# Nanobody mutations against a putative acetyltransferase from Pseudoxanthomonas

A lone tryptophan stood out in the site on this putative acetyltransferase from Pseudoxanthomonas, among helices, strands and loops rich in charged side chains.

Target sequence: MPTLRLYRPDDASTLADLYARSVVHYGPRAYTAVQVSAWAATATLEGTEARCIDGRHVLVAQDADGSVLGFGDMEDDGHLDFLYIAPEAEGMRLGSLLYAALEAHALHLHVPRIFVEASELSRPLFERRGFLMLGRNDLSLGGVAIHNYRMEKRLPE

Starting nanobody (VHH) sequence: EVQLVESGGGLVQPGGSLRLSCAASGFTISDHRMSWVRQAPGKGLEWIGRIYDDGSIKYNPSLKSLVTISRDNSKNTLYLQMNSLRAEDTATYYCATIGSMFRYKDAMDYWGQGTTVTVSS

Computed backbone of the complex, before any changes:
């Protein structure tokens, strides 16, 4: 079974690559080729590194042989920004594993809620975790119209 | 067009102080979280801190005693005050809007060109 560990500085390029590969693999299930291309283009090394080093909690899912299979994060305000699973890890329930650990961290932070901008792909996972739909978010990625959903889960205080 | 332009870098002696500026255009900085990041020659990125839209600030704990982030909304400008500078603070300093892919209407990151600070006797 994959294990979870904290982000390390030498992970940045691996995570940016995983992010792009995940979008390319899963994205076409709900988005057009143009939308997937625009989304995948946001997976830059510098943007990924900058987020991972900014004091947020970043968990990396790793196989016994050292292969990185997924990652996710939790910011100090309860924002979950990343939740990405490698194509080769599909069906291993790593999204659930990562999410459970990230929620535990949010509870430790004593934040009042966790909030996300869920894609069509991730929305069912968050619904199953008890998130409520706040609204549809229509946005642009480099001139390409795309949408996601603002969702939140209130946490006990 | 969104632009971030850093200024105020230069040569400074160890123990000195420097104030960097980041002039923003094409958006209102108080509507976004803004970050300072630096990169020493041959090194990776190091996060300095972030100011949120509500005005609260989070610092890298290892730099917290050395830096102060502020902004002037009337000038649409972000500032980084640095004190007690050491040779290890030599770096290119960037301001950035590091956004979520799907968090805001504009999901793109914007970075300034950077301003170089050299701490040397």
């Amino acid at each position: 079974m994959p294990t979870l560990r904290l982000y390390r500085p030498d992970d940045a390029s691996t995570l940016a690559d995983l992010y792009a590969r995940s979008v390319v693999h899963y994205g076409p299930r709900a988005y057009t080729a143009v939308q997937v291309s625009a989304w995948a283009a946001t997976a830059t090394l510098e943007g990924t590194e900058a987020r991972c080093i900014d004091g947020r909690h970043v968990l990396v899912a790793q196989d016994a042989d050292g292969s990185v299979l997924g990652f996710g994060d939790m910011e100090d305000d309860g924002h979950l920004d990343f939740l990405y699973i490698a194509p080769e890890a599909e069906g291993m329930r790593l999204g659930s594993l990562l999410y459970a650990a990230l929620e535990a961290h949010a509870l430790h932070l004593h934040v009042p809620r966790i909030f996300v901008e869920a894609s069509e792909l991730s929305r069912p996972l968050f619904e199953r975790r008890g998130f409520l739909m706040l609204g549809r978010n229509d946005l642009s990625l480099g001139g390409v119209a795309i949408h996601n959903y603002r969702m939140e889960k209130r946490l006990p205080e | 067009e969104v632009q971030l332009v850093e200024s105020g870098g230069g040569l400074v002696q160890p123990g000195g102080s420097l104030r960097l500026s980041c002039a923003a255009s094409g958006f209102t900085i108080s509507d976004h979280r803004m970050s300072w990041v630096r990169q020493a020659p041959g090194k990776g990125l190091e996060w300095i801190g972030r100011i949120y839209d509500d005005g609260s600030i989070k610092y890298n704990p290892s730099l917290k005693s050395l830096v102060t982030i502020s902004r002037d909304n009337s000038k649409n400008t972000l500032y980084l005050q640095m004190n007690s500078l050491r040779a290890e603070d030599t770096a290119t300093y960037y301001c950035a809007t590091i956004g979520s892919m799907f968090r805001y209407k504009d999901a793109m990151d914007y970075w300034g060109q950077g301003t170089t600070v050299t701490v040397s006797s």

All structures were modelled, and every effect on binding was predicted by scoring the interface, with nothing measured. Residues were numbered sequentially along each chain, without an antibody numbering scheme. Each step mutated the best design so far, called the incumbent, and was compared with it.

Step 1. The CDR2 mutation p.Tyr52Arg ranked better and was carried forward. The tyrosine had only grazed the target's Asp77, whereas arginine formed salt bridges with both Asp76 and Asp77, so a positive charge probably suited this acidic loop. Elsewhere, the binder's Arg33 replaced its Arg50 as the partner of target Asp54, and CDR3 gained hydrogen bonds to target His79 and Asp81.

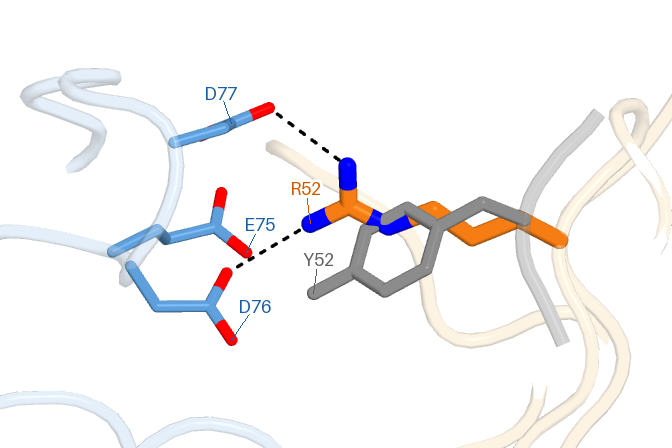
Close-up of p.Tyr52Arg, with the old side chain gray, the new one orange, and target Glu75, Asp76 and Asp77 blue. Only one of the repeated predictions is pictured each time, with dashes for its possible hydrogen bonds; a bond that most other predictions lack is treated as absent in the text.

Step 2. Together, p.Met101Ile and p.Met108Gln in CDR3 were inferior by the score. Met101 had nestled against the target's Tyr19, Thr42, Arg51, Asp81 and Phe82, while isoleucine reached only Thr42 and Arg51. Gln108 gave up the methionine's packing against target Leu141 and Gly142. Either loss could have been responsible, and neither mutation was kept.

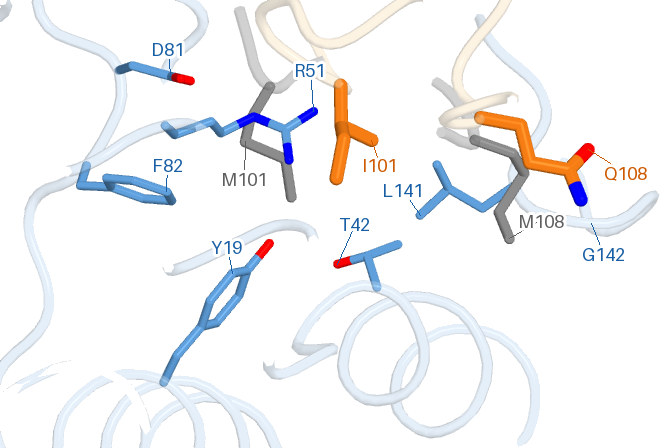
Mutations p.Met101Ile and p.Met108Gln with target Tyr19, Thr42, Arg51, Phe82, Leu141 and Gly142.

Step 3. The CDR3 mutation p.Asp109Trp was expected to reduce affinity sharply and was rejected. Aspartate had formed a salt bridge with the target's Arg51. Tryptophan lay against that arginine and nearby Gly47, and binder backbone hydrogen bonds to target Glu49 and Arg51 disappeared. Added bulk seemed a poor substitute for the charge pair.

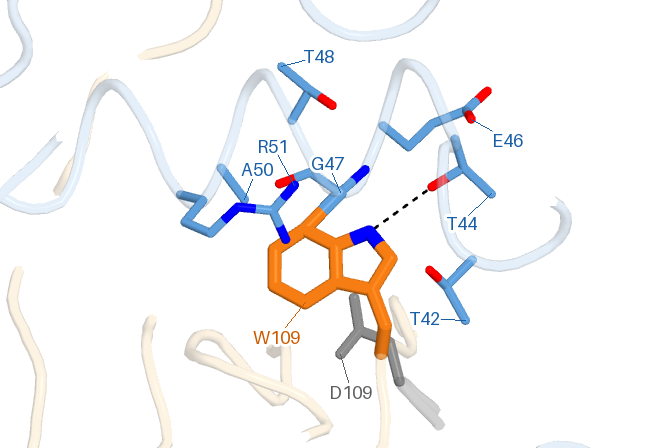
Mutation p.Asp109Trp beside target Glu46, Gly47, Ala50 and Arg51.

Step 4. With p.His32Ala in CDR1, the ranking was essentially unchanged, and the incumbent stayed. Neither side chain made lasting contact with the target, which probably explained the tolerance, although some CDR3 contacts with target Tyr19 and Arg51 lapsed.

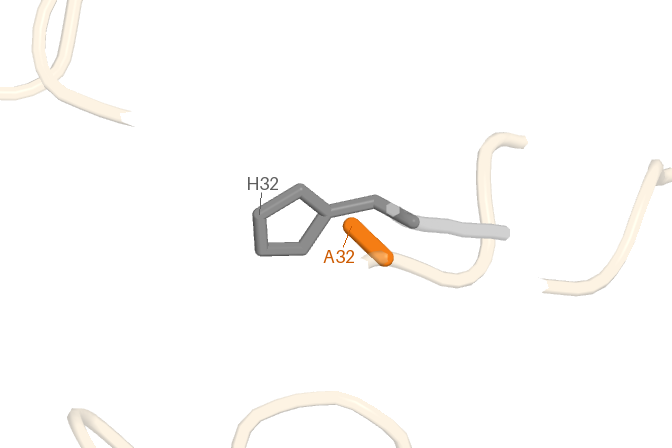
Mutation p.His32Ala, with no target residue close enough to be drawn.

Step 5. The CDR3 variant p.Met101Gln ranked about level with the incumbent and did not replace it. Glutamine stayed against the target's Arg51 and lost Asp81 and Phe82, but it hydrogen-bonded to Tyr19 and Thr42, where methionine had packed. These polar bonds apparently compensated, suggesting that the pocket accepted a long, flexible side chain of either character.

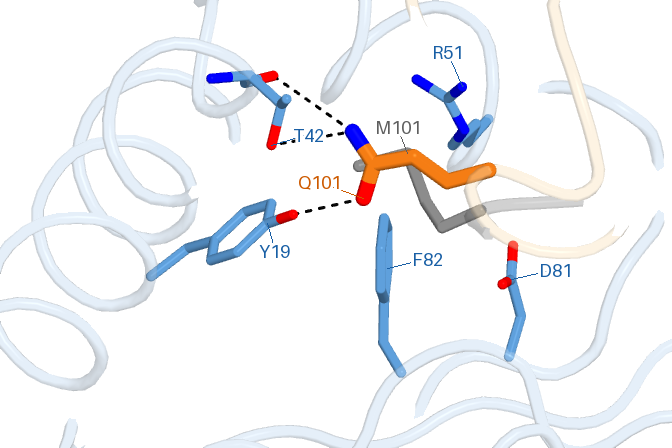
Mutation p.Met101Gln among target Tyr19, Thr42, Arg51, Asp81 and Phe82.

Step 6. Combining p.Ile98Tyr and p.Ala107Tyr in CDR3 gave a design that ranked far lower and was dropped. Tyr98 retained the isoleucine's packing against target Ala50 and Arg51, and added hydrogen bonds to Asp54 and the Ala50 backbone. However, Tyr107 lost the alanine's backbone pairing with target Ser140, and the binder's Met108 left target Leu141 and Gly142. Disruption along that loop may have outweighed the new bonds, though neither tyrosine was tested alone.

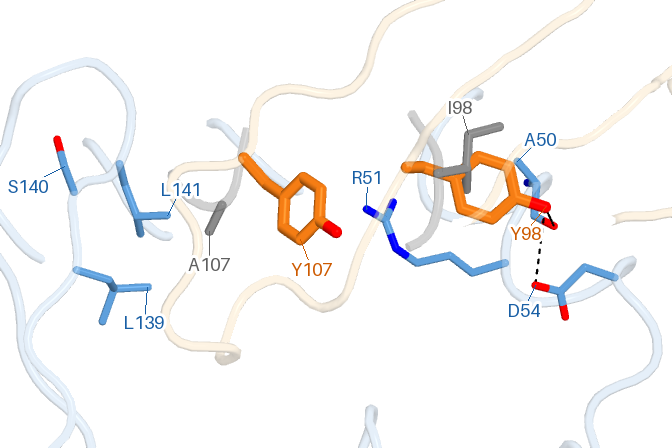
Mutations p.Ile98Tyr and p.Ala107Tyr with target Ala50, Arg51, Asp54, Ser140 and Leu141.

Step 7. In CDR2, p.Lys58His made little difference by the score, so lysine was retained. Its salt bridge with the target's Asp76 became a hydrogen bond from histidine, which appeared to serve about as well.

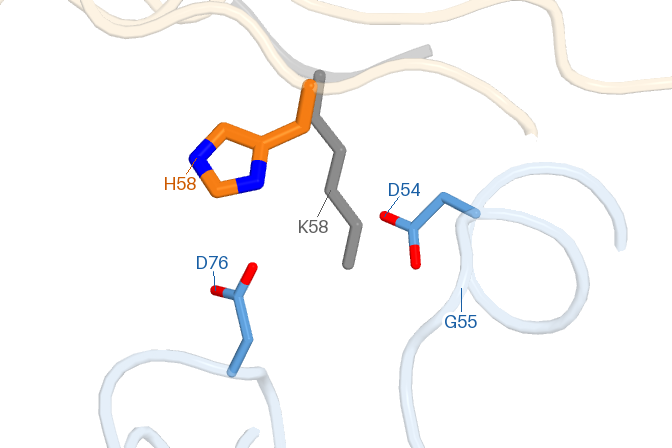
Mutation p.Lys58His near target Asp54, Gly55 and Asp76.

Step 8. The CDR3 pair p.Phe102Tyr and p.Asp109Glu ranked far worse, leaving the incumbent in place. Phe102 had rested against the target's Trp39, Leu139 and Leu141; tyrosine instead hydrogen-bonded to Trp39 and leaned on Glu117. Glu109 touched target Gly47 and lost the salt bridge to Arg51 despite keeping its charge. Both conservative mutations thus altered contacts, and their costs could not be separated.

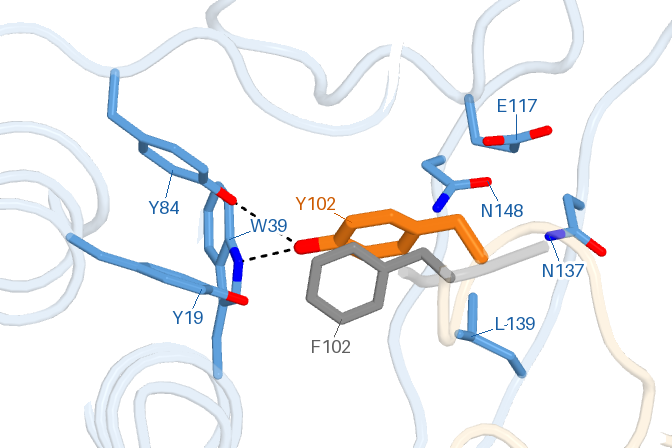
Mutation p.Phe102Tyr with target Trp39, Glu117, Asn137 and Leu139.

Step 9. Made jointly, p.His32Lys in CDR1 and p.Arg50Phe in CDR2 were expected to enhance affinity, and both entered the incumbent. Arg50 had by then only brushed the target's Asp76, whereas phenylalanine packed against target Asp54, whose backbone also gained a hydrogen bond from the binder's Lys58. Position 32 still had no stable partner. The contacts pointed to Phe50, but no variant isolated its effect.

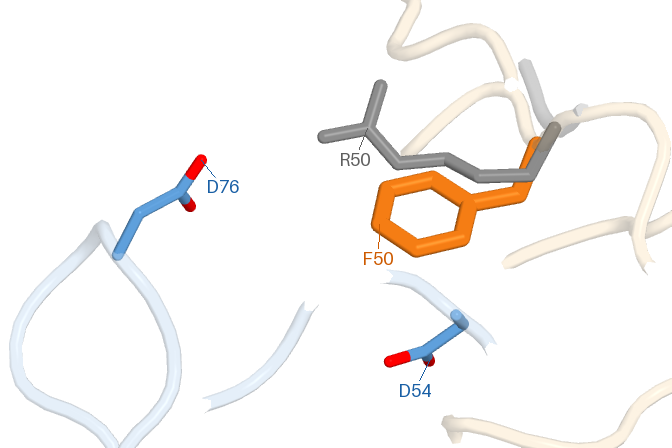
Mutation p.Arg50Phe beside target Asp54 and Asp76.

Step 10. A design carrying p.Phe102Val and p.Asp109Gln in CDR3 was far inferior by the score and was set aside. Valine kept the target's Leu139 but exchanged Trp39 and Leu141 for Glu117, Asn137 and Asn148. Neutral Gln109 could not form the salt bridge and merely skimmed target Arg51. That loss echoed steps 3 and 8, although removing the aromatic ring may also have mattered.

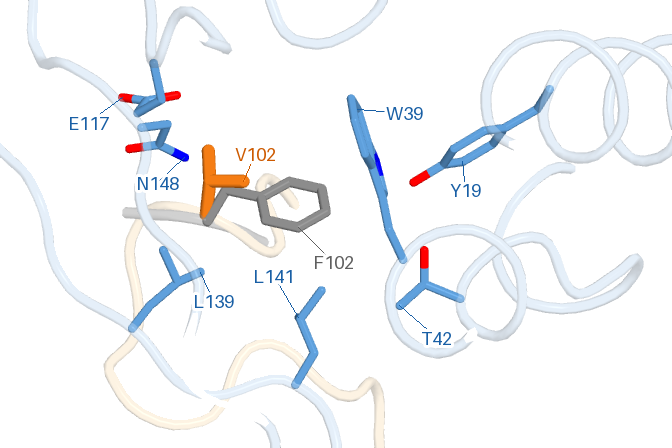
Mutation p.Phe102Val with target Trp39, Glu117, Leu139, Leu141 and Asn148.

Step 11. The CDR1 charge reversal p.Arg33Asp ranked higher and became the incumbent. Arg33 had formed salt bridges with the target's Asp54 and Glu75, but sat near its positively charged Arg56. Aspartate made no persistent contact. Target Glu75 now paired with the binder's Arg52 and Ser100, and target Arg56 bonded to the backbone of binder Gly99. Relief of repulsion and these new partnerships plausibly outweighed the losses, which included the packing of binder Phe102 against target Trp39, Leu139 and Leu141.

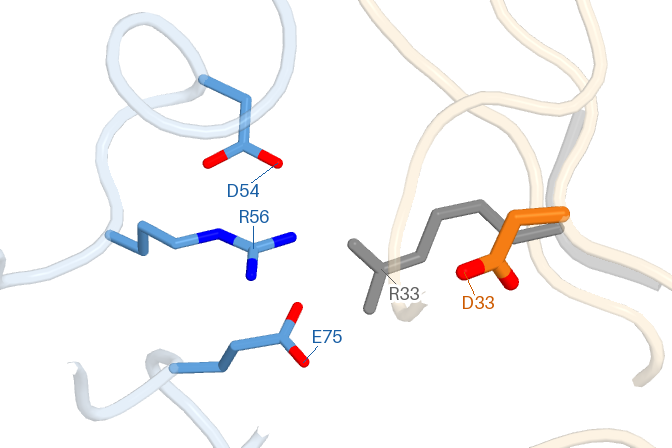
Mutation p.Arg33Asp near target Asp54, Arg56 and Glu75.

Step 12. A large reduction in affinity was predicted for p.Ser100Trp in CDR3, and it was discarded. Serine had hydrogen-bonded to the target's Glu75. The variant could not be placed reliably on the target, so crowding by the much larger ring remained only a plausible explanation.

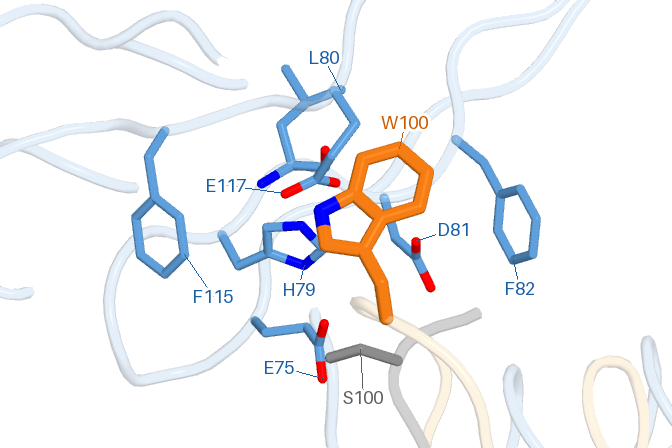
Mutation p.Ser100Trp laid onto the earlier design's pose, with target Glu75, His79, Asp81 and Phe82.

Step 13. The CDR3 mutation p.Asp109Tyr ranked far lower, and aspartate stayed. Tyrosine removed the charge that had paired with the target's Arg51. No dependable model of its contacts emerged, but the result agreed with step 3, the other test of this position alone.

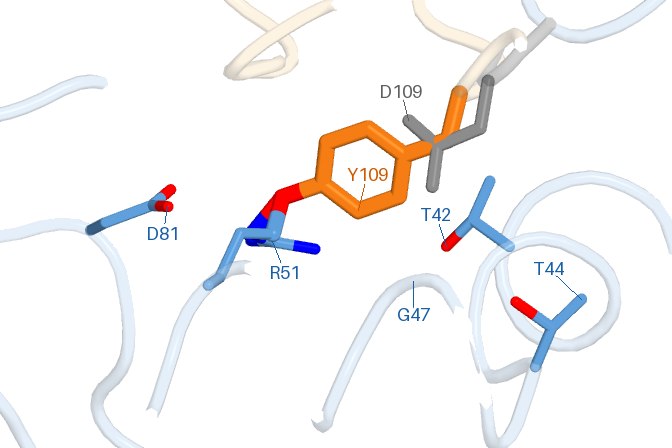
Mutation p.Asp109Tyr with target Thr42, Thr44, Gly47 and Arg51.

Step 14. Restoring the starting CDR2 residue with p.Arg52Tyr ranked far worse, so arginine remained. It had been forming a salt bridge with the target's Glu75, and without it the nanobody's position was uncertain. With the binder's Arg33 gone, this positive charge may have become especially important.

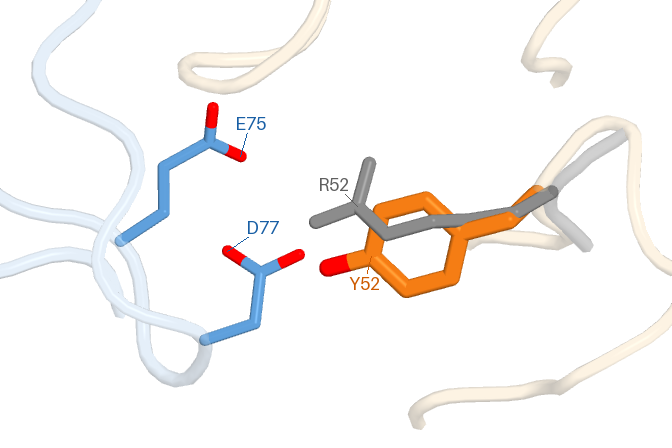
Mutation p.Arg52Tyr laid onto the earlier design's pose, with target Glu75 and Asp77.

Step 15. Pairing p.Lys58Asn in CDR2 with p.Tyr104Phe in CDR3 was expected to reduce affinity greatly, and neither was adopted. Lys58 had engaged the target's Asp76 and the backbone of Asp54, while Tyr104 had scarcely reached target Leu139. Losing lysine seemed the likelier cause, but the mutations came together and the modelled complex was too uncertain to settle the question.

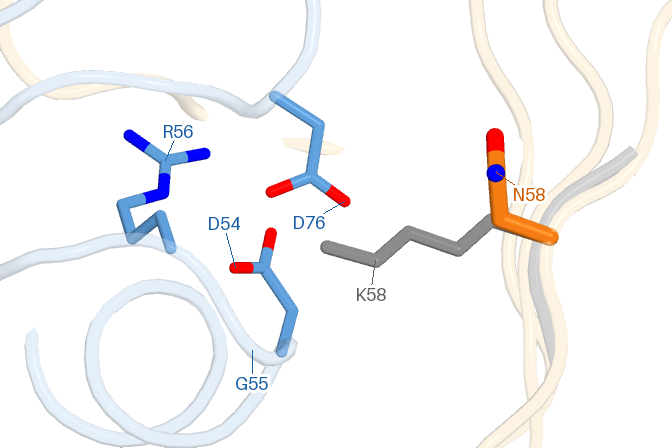
Mutation p.Lys58Asn laid onto the earlier design's pose, with target Asp54, Gly55, Arg56 and Asp76.

Step 16. The CDR3 combination of p.Met101Val and p.Asp109Glu was far inferior by the score and was not retained. Valine held only the target's Arg51, abandoning the methionine's contacts with Tyr19, Thr42, Asp81 and Phe82. Glutamate again failed to reproduce the aspartate's salt bridge, perhaps because of its extra length. The binder's Phe102 returned to target Trp39, Leu139 and Leu141, evidently without making up the difference.

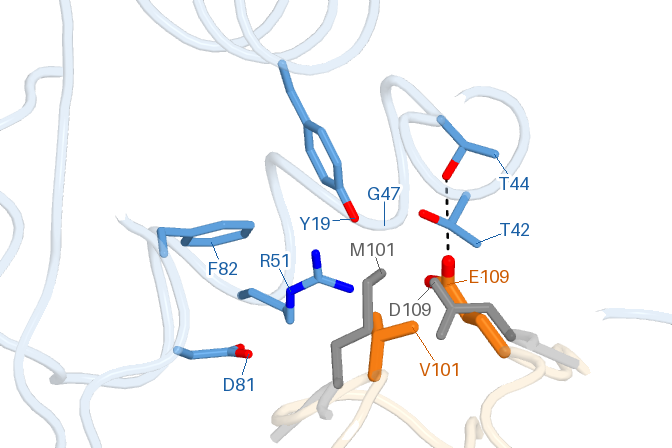
Mutations p.Met101Val and p.Asp109Glu with target Tyr19, Thr42, Gly47, Arg51 and Phe82.

The best design overall came from step 11. It carried p.His32Lys, p.Arg33Asp, p.Arg50Phe and p.Tyr52Arg, ranked far better than the start, and had a confidently predicted interface.

Final sequence: EVQLVESGGGLVQPGGSLRLSCAASGFTISDKDMSWVRQAPGKGLEWIGFIRDDGSIKYNPSLKSLVTISRDNSKNTLYLQMNSLRAEDTATYYCATIGSMFRYKDAMDYWGQGTTVTVSS

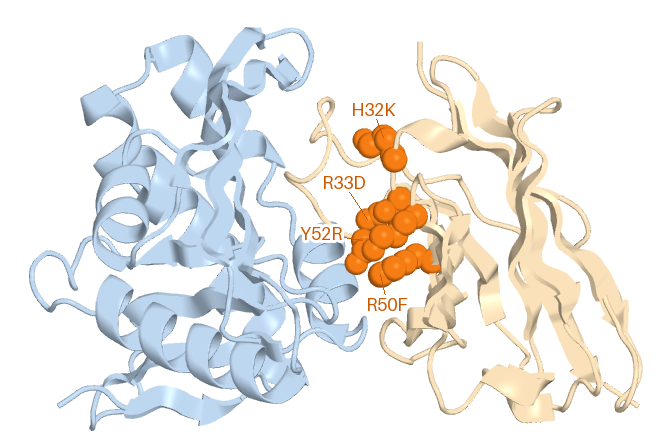
The whole final complex, with the target pale blue, the binder pale orange, and side chains that differ from the start as orange spheres.

Against this target, the predictions favored charges matched to their immediate neighbours. The clearest case was binder Asp109 opposite target Arg51, since every design that replaced it ranked far worse. The target's acidic Glu75 to Asp77 loop suited the binder's Arg52, Arg103 and Lys58, with histidine tolerated at 58. Near target Arg56, however, aspartate was preferred to arginine at binder position 33.

For shape, the predictions favored a binder with small, polar Ser100 and a long, flexible methionine or glutamine at 101. Its Phe50, Ile98, Phe102 and Met108 supplied packing, as did framework Leu45, Trp47 and Trp111, though none was tested alone. The changes to avoid were bulky rings at 100 or 109, tyrosine at 52 and, on the evidence of paired mutations only, β-branched residues at 101, glutamate or glutamine at 109, asparagine at 58, and tyrosines at 98 and 107.